User: The target is UPF0102 protein SAMN02745752_00270.

Target sequence: MKDQGKISRQIIGQQAEAVACSYLLNHGLQLVEKNFRCRMGEIDLIMRDGQQLVFVEVRFRSSSAYGGAAASINHNKQLKLQRAAAFYLGRLNTQPACRFDAVTLSPDSSGNPLCDNWIKNAF

Starting nanobody, numbered sequentially along the chain: DVQLVESGGGLVQPGGSLRLSCAASESISGWKVMAWYRQGPGEQRELVAVILSDGSIDYADSVKGRFTISRDNAKNMVYLLMSNLRPEDTAVYYCNRLSGTPWGQGTQVTVSS

Predicted complex (target, then binder):
Amino acid sequence: MKDQGKISRQIIGQQAEAVACSYLLNHGLQLVEKNFRCRMGEIDLIMRDGQQLVFVEVRFRSSSAYGGAAASINHNKQLKLQRAAAFYLGRLNTQPACRFDAVTLSPDSSGNPLCDNWIKNAF
Amino acid sequence: DVQLVESGGGLVQPGGSLRLSCAASESISGWKVMAWYRQGPGEQRELVAVILSDGSIDYADSVKGRFTISRDNAKNMVYLLMSNLRPEDTAVYYCNRLSGTPWGQGTQVTVSS
């Protein structure tokens, strides 16, 4: 039984964030910051769409079937993201418009993250 | 454009209390995030308190237990009740929501020693 030696979900998560970032860049957004952390939470990607700041939640799904528990987990993550965004915005000298997007990814046939969906104003 | 107007600041002695008000130019019932910030002399603006759509609240450690954020949807008002004020609470206080709302003029709170 091999429960040891699994590749860290942290590495898979980092790959998913990189793919999401590249996807958004290819769609005309600009990168501001990755992996912002503060005591109130964290933000996977901070992008800019013109003058609008875009706070992005990156979701990697290894299995597609489980809506209920996944929805509850996303809600808590979204609340933490909103708190972190409030912290981030307070430090800025400017008053940018902002929104919250989500990018969902699933593994392709080789196990590499592939973007499924980009949901603007997801929450 | 939504406008937010802060009021209720003033000069107060240490240990005193003030209630700050944030008046919105539109209904706040659908707003997901409301926050109070402050900026002291020569300092960066800092987050003081936040209230989310589910009613959850968080405070900066420096004000926890002394400040209370609340909202009144019927009056389109957000409040910051400040008690046991200290000289280090001296700042211009601002409210805002997360959606590109311009910063208001703020309201000055001065706690004299």

Advisor: All structures and binding effects here are computed, so however plausible, they remain unmeasured predictions.

User: Round one makes L52E and S53G in the binder's CDR2. L52 packs against the target's helical L79 and R83, while S53 has no steady contact. What happens?

Advisor: Predicted binding is improved, and this becomes the running best. E52 keeps the L79 contact and forms a salt bridge with R83, while the binder's D54 gains a hydrogen bond to target H75. Charge pairing may help, or G53 may let the loop settle; neither mutation is isolated.

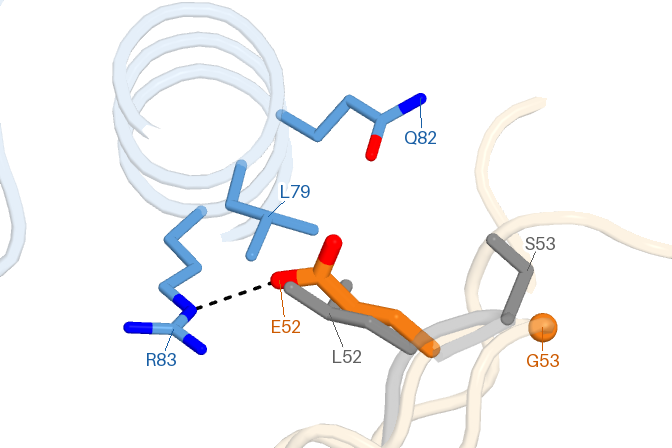
L52E and S53G near target L79, Q82 and R83, with old side chains gray, new ones orange and target residues blue. Here and below, any dashes link polar atoms that lie close in one sampled model; the discussion ignores those that don't recur across predictions.

User: Next are L98K and T101H in CDR3. L98 nestles among the target's Q82, A85, A86, L89 and F100, and T101 grazes its Q95.

Advisor: Predicted binding is sharply reduced, with no reliable placement for the nanobody. Burying lysine's charge in that mostly hydrophobic patch is a likely cause, though H101 may contribute.

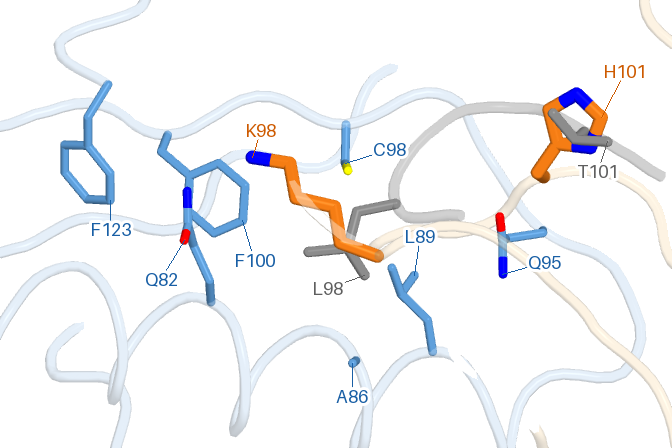
L98K and T101H, overlaid on the earlier pose, near target A86, L89, Q95 and F100.

User: What about V33S in CDR1? The valine rests against the target's Q82.

Advisor: This also greatly reduces predicted binding and leaves the pose uncertain. Small, polar serine probably cannot replace valine's packing against the helix.

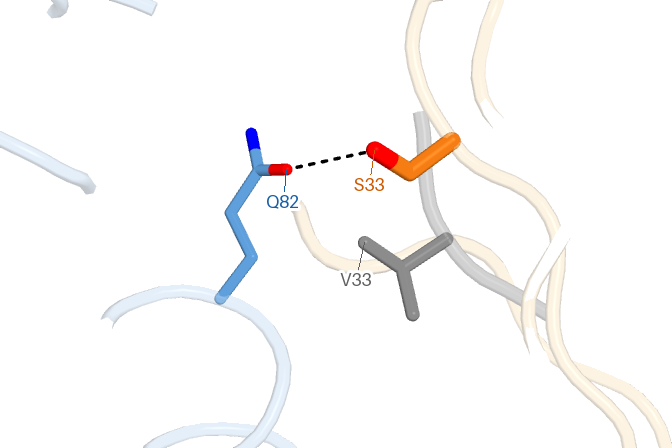
V33S beside target Q82.

User: In CDR3, G100 makes a backbone-to-backbone hydrogen bond with P96 in a target loop. How does G100I fare?

Advisor: Predicted binding is reduced. I100 packs against target A97 in place of that bond, and the binder's W103 loses its hydrogen bond to the backbone of target L92. A branched side chain seems to hinder the close approach of the two backbones.

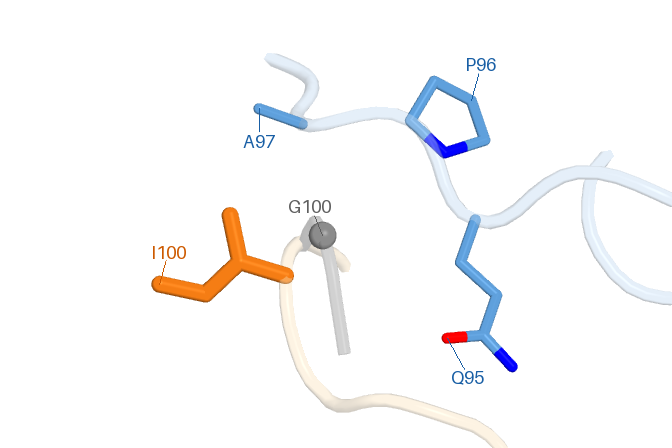
G100I with target Q95, P96 and A97.

User: And N96W, at the base of CDR3? The asparagine only brushes the target's Q95.

Advisor: The result is a large reduction in predicted binding, with no dependable pose. So faint a contact explains little, but tryptophan may be too bulky for this spot.

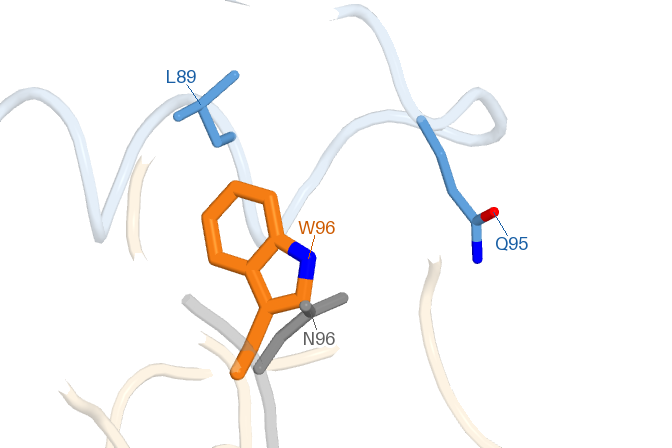
N96W near target L89 and Q95.

User: Round six tries L98V, where leucine contacts the target's Q82, A85, A86, L89 and F100.

Advisor: With valine, predicted binding is reduced. It still meets A86, L89 and F100 but loses Q82 and A85. Hydrophobicity alone appears insufficient without leucine's reach.

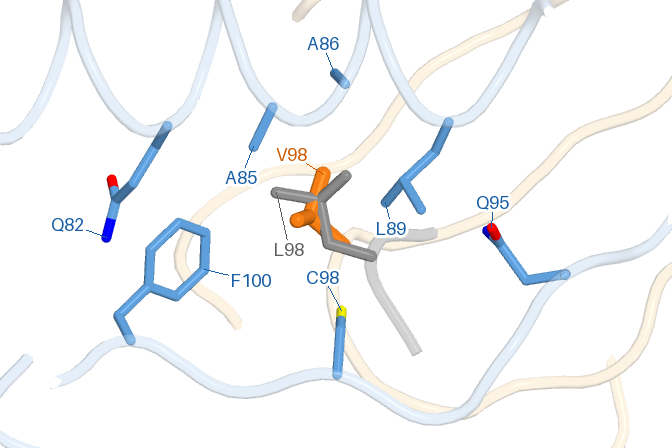
L98V among target Q82, A85, A86, L89 and F100.

User: The neighboring S99 lightly touches the target's Q95, P96 and C98. What does S99G do?

Advisor: It improves predicted binding and joins L52E and S53G in the running best. G99 itself makes only faint contacts, but the binder's G100 adds a backbone hydrogen bond with target Q95, and framework R45 adds one to the backbone of target G90. Removing the side chain probably lets CDR3 lie closer to the target loop.

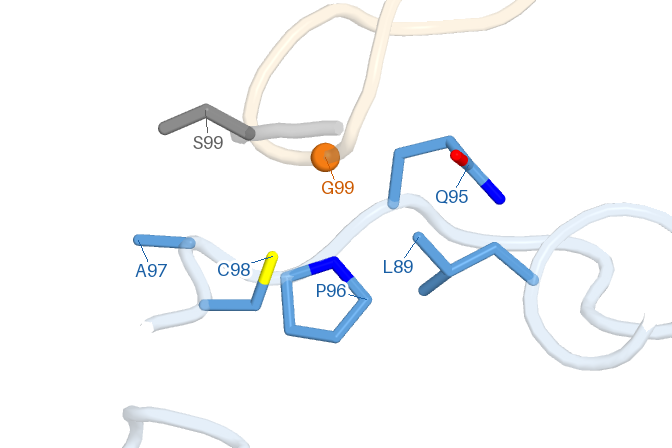
S99G beside target L89, Q95, P96 and C98.

User: Back in CDR2, what follows from V50I and I57L? V50 packs against the target's R83, which I57 just skims.

Advisor: Predicted binding is essentially unchanged, so the running best stays. Both replacements keep the same contacts, as might be expected of conservative hydrophobic swaps.

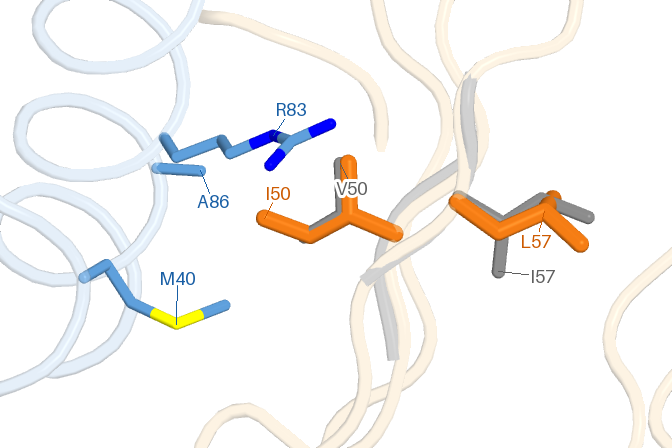
V50I and I57L near target M40, R83 and A86.

User: Now S56A and D58Y, also in CDR2. S56 grazes the target's L79 and R83, and D58 packs against R83 and forms a salt bridge with it.

Advisor: The pair leaves predicted binding about the same and is not kept. Y58 gives up the salt bridge but lies against target M40 and R83, while A56 only brushes L79. Added packing may offset the lost charge pair.

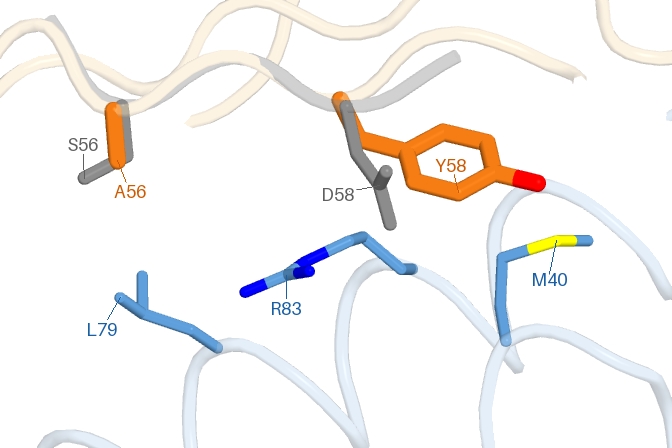
S56A and D58Y with target M40, L79 and R83.

User: The binder's G100 now hydrogen-bonds to the backbones of target Q95 and P96. What about G100R?

Advisor: Predicted binding is heavily reduced, and no trustworthy pose emerges. A long, charged side chain probably cannot fit where the backbones meet.

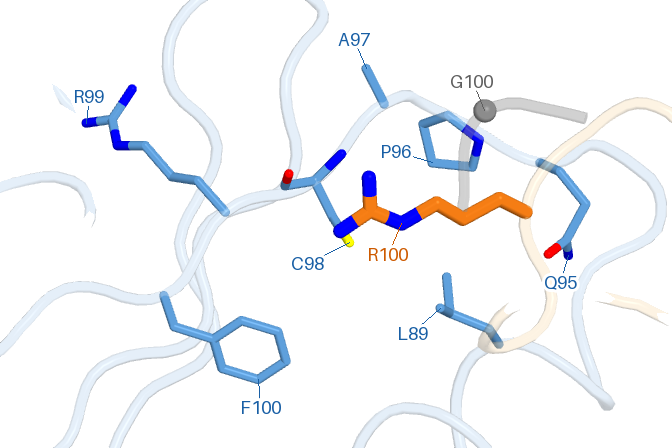
G100R, overlaid on the earlier pose, near target Q95, P96 and A97.

User: Round eleven combines D58V and G100P, replacing the salt-bridge partner of target R83 and the glycine bonded to target Q95 and P96.

Advisor: Together they greatly reduce predicted binding. V58 packs against target M40 and R83, and P100 against A97, but the salt bridge and both backbone bonds disappear. Proline is the likelier culprit, since it is rigid and lacks an amide hydrogen, though its effect is not isolated.

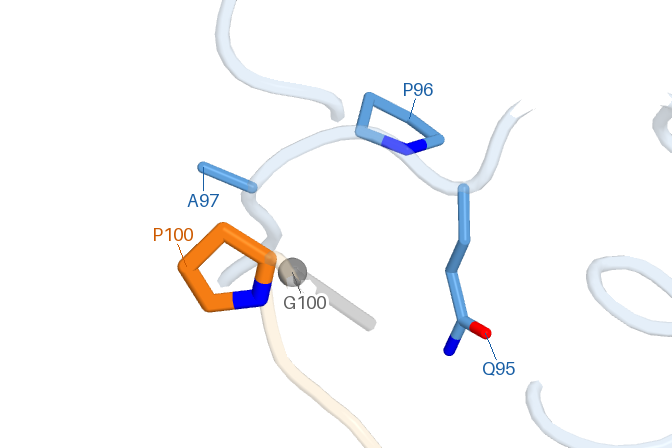
G100P beside target Q95, P96 and A97.

User: How does G100Y do, at that same link to the target's Q95 and P96?

Advisor: Again, predicted binding is much reduced. Y100 only skims those residues, and the binder's R45 loses its hydrogen bonds to the backbones of target G90 and L92. The ring may push the surfaces apart, disturbing the framework contacts too.

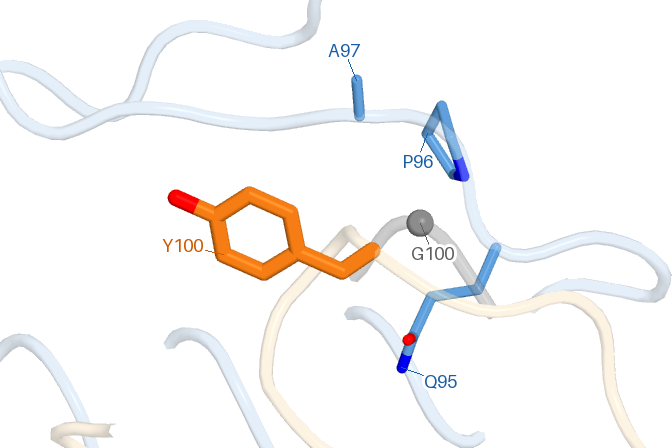
G100Y with target Q95, P96 and A97.

User: Next come E52L and I57T in CDR2. E52 contacts the target's L79 and pairs with its R83, while I57 lightly touches R83.

Advisor: Predicted binding is roughly unchanged, and the running best stands. L52 keeps the L79 packing without the salt bridge, T57 has no steady contact, and the binder's D54 loses its bond to target H75. That salt bridge therefore looks dispensable, and G53 may have mattered in round one.

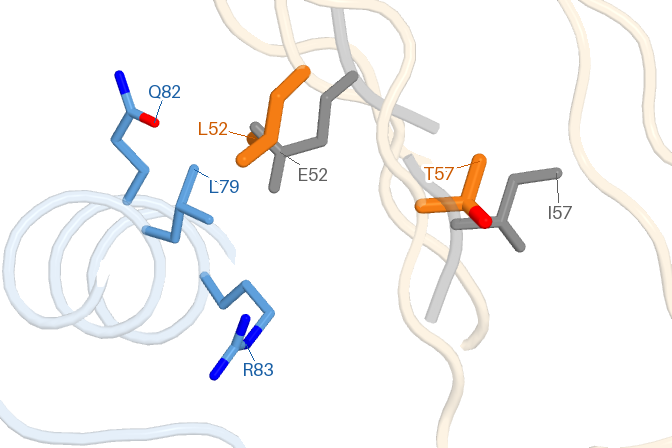
E52L and I57T near target L79, Q82 and R83.

User: What about G99D? This CDR3 glycine sits lightly against the target's L89, Q95, P96 and C98.

Advisor: A large reduction in predicted binding follows. D99 hydrogen-bonds to the backbone of target C98, but the binder's G100 loses its bond with Q95. The new bond apparently cannot make up for crowding the loop.

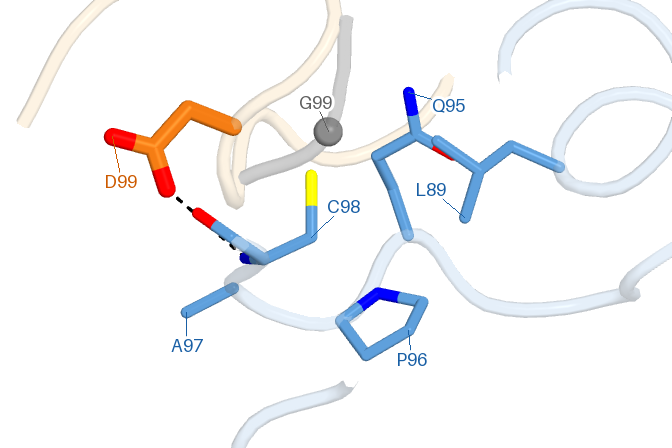
G99D among target L89, Q95, P96 and C98.

User: Round fifteen pairs K32H in CDR1 with G99V. K32 grazes the target's Q82 and F123, and G99 its L89, Q95, P96 and C98.

Advisor: Predicted binding is strongly reduced. H32 brushes only Q82, V99 has no steady contact, and the binder's G100 loses both backbone bonds. Valine probably displaces CDR3, although H32 could share the blame.

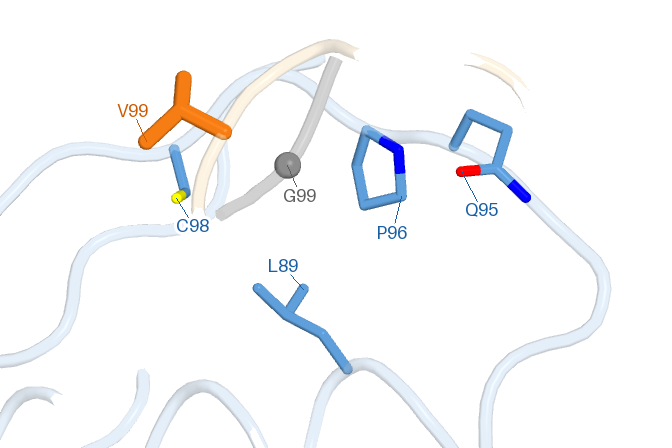
G99V near target L89, Q95, P96 and C98.

User: And S56Y in CDR2, where serine makes only slight contact with the target's L79 and R83?

Advisor: That mutation reduces predicted binding. Y56 packs against R83 and hydrogen-bonds to it, but the binder loses E52's salt bridge and R45's bond to target L92. Since the salt bridge seemed dispensable, a wider shift caused by the bulky ring may be responsible.

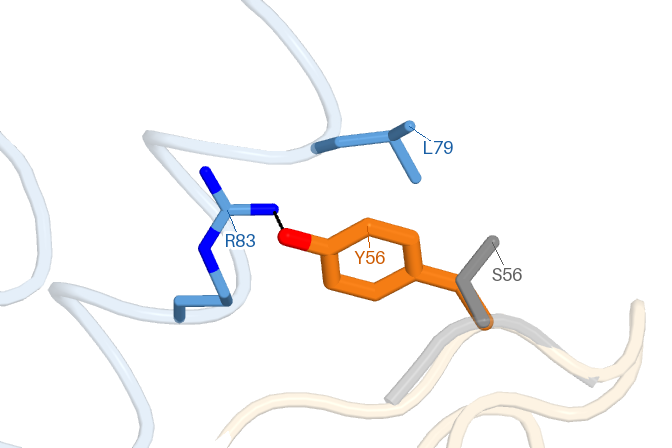
S56Y beside target L79 and R83.

User: How do G99T and T101L fare? G99 skims the target's L89, Q95, P96 and C98, and T101 its Q95.

Advisor: They leave predicted binding greatly reduced. T99 packs against target C98 and L101 still grazes Q95, but the binder's G100 loses its bond with P96. Crowding at 99 would fit the earlier rounds, though L101 may also matter.

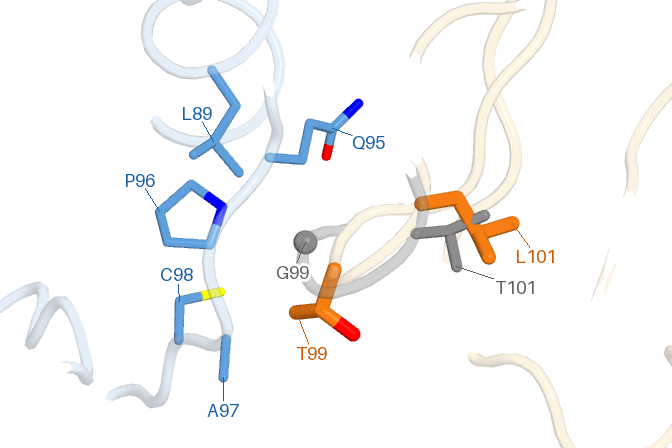
G99T and T101L near target Q95, P96 and C98.

User: What does G99F do in place of glycine's light contacts with target L89, Q95, P96 and C98?

Advisor: Predicted binding is severely reduced. F99 merely brushes C98, while the binder's G100 loses its bond with target Q95, and R45 its bond to target G90. There appears to be no room for the ring.

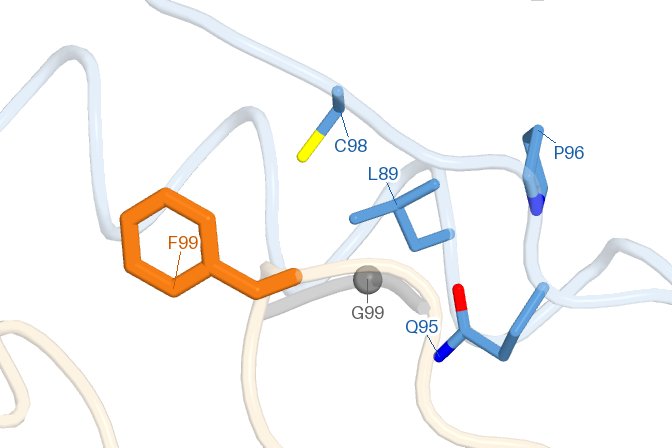
G99F with target L89, Q95, P96 and C98.

User: Which design is best overall?

Advisor: The one from round seven, carrying L52E, S53G and S99G. Its predicted binding is greatly improved over the start, with moderate confidence in the modelled interface.

Final sequence: DVQLVESGGGLVQPGGSLRLSCAASESISGWKVMAWYRQGPGEQRELVAVIEGDGSIDYADSVKGRFTISRDNAKNMVYLLMSNLRPEDTAVYYCNRLGGTPWGQGTQVTVSS

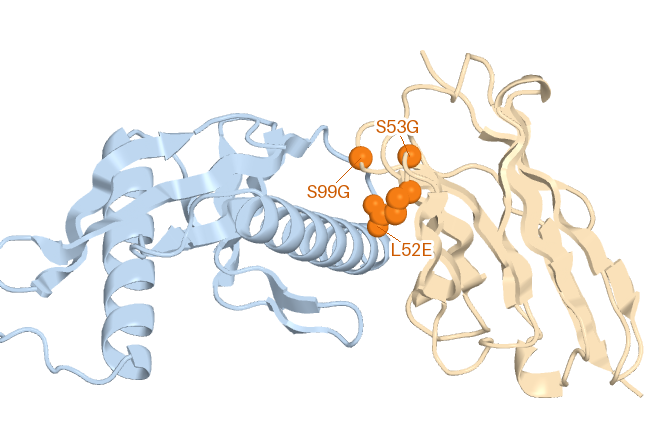
The final complex, with the target pale blue, the binder pale orange and side chains that differ from the start as orange spheres.

User: So what does this target want from a binder?

Advisor: The predictions favor glycines at binder positions 99 and 100, which seem to let CDR3 pair its backbone with target Q95 and P96. They also favor leucine at 98, filling the patch around target A85, A86, L89 and F100, and valine at 33 against target Q82.

The framework carries much of the remaining interface, though it goes untested: Y37, R45 and W103 bond to the target backbone at A86, G90 and L92, and L47 covers target M40, A86 and F87. CDR2 is more tolerant around target L79 and R83. The best design has G53 with acidic E52 and D58, but hydrophobic or aromatic packing can apparently stand in for either salt bridge.

The predictions argue against side chains at binder positions 99 and 100, shortening or charging 98, serine at 33, and large rings at 56 or 96. New side-chain contacts seem a poor trade when they cost backbone hydrogen bonds.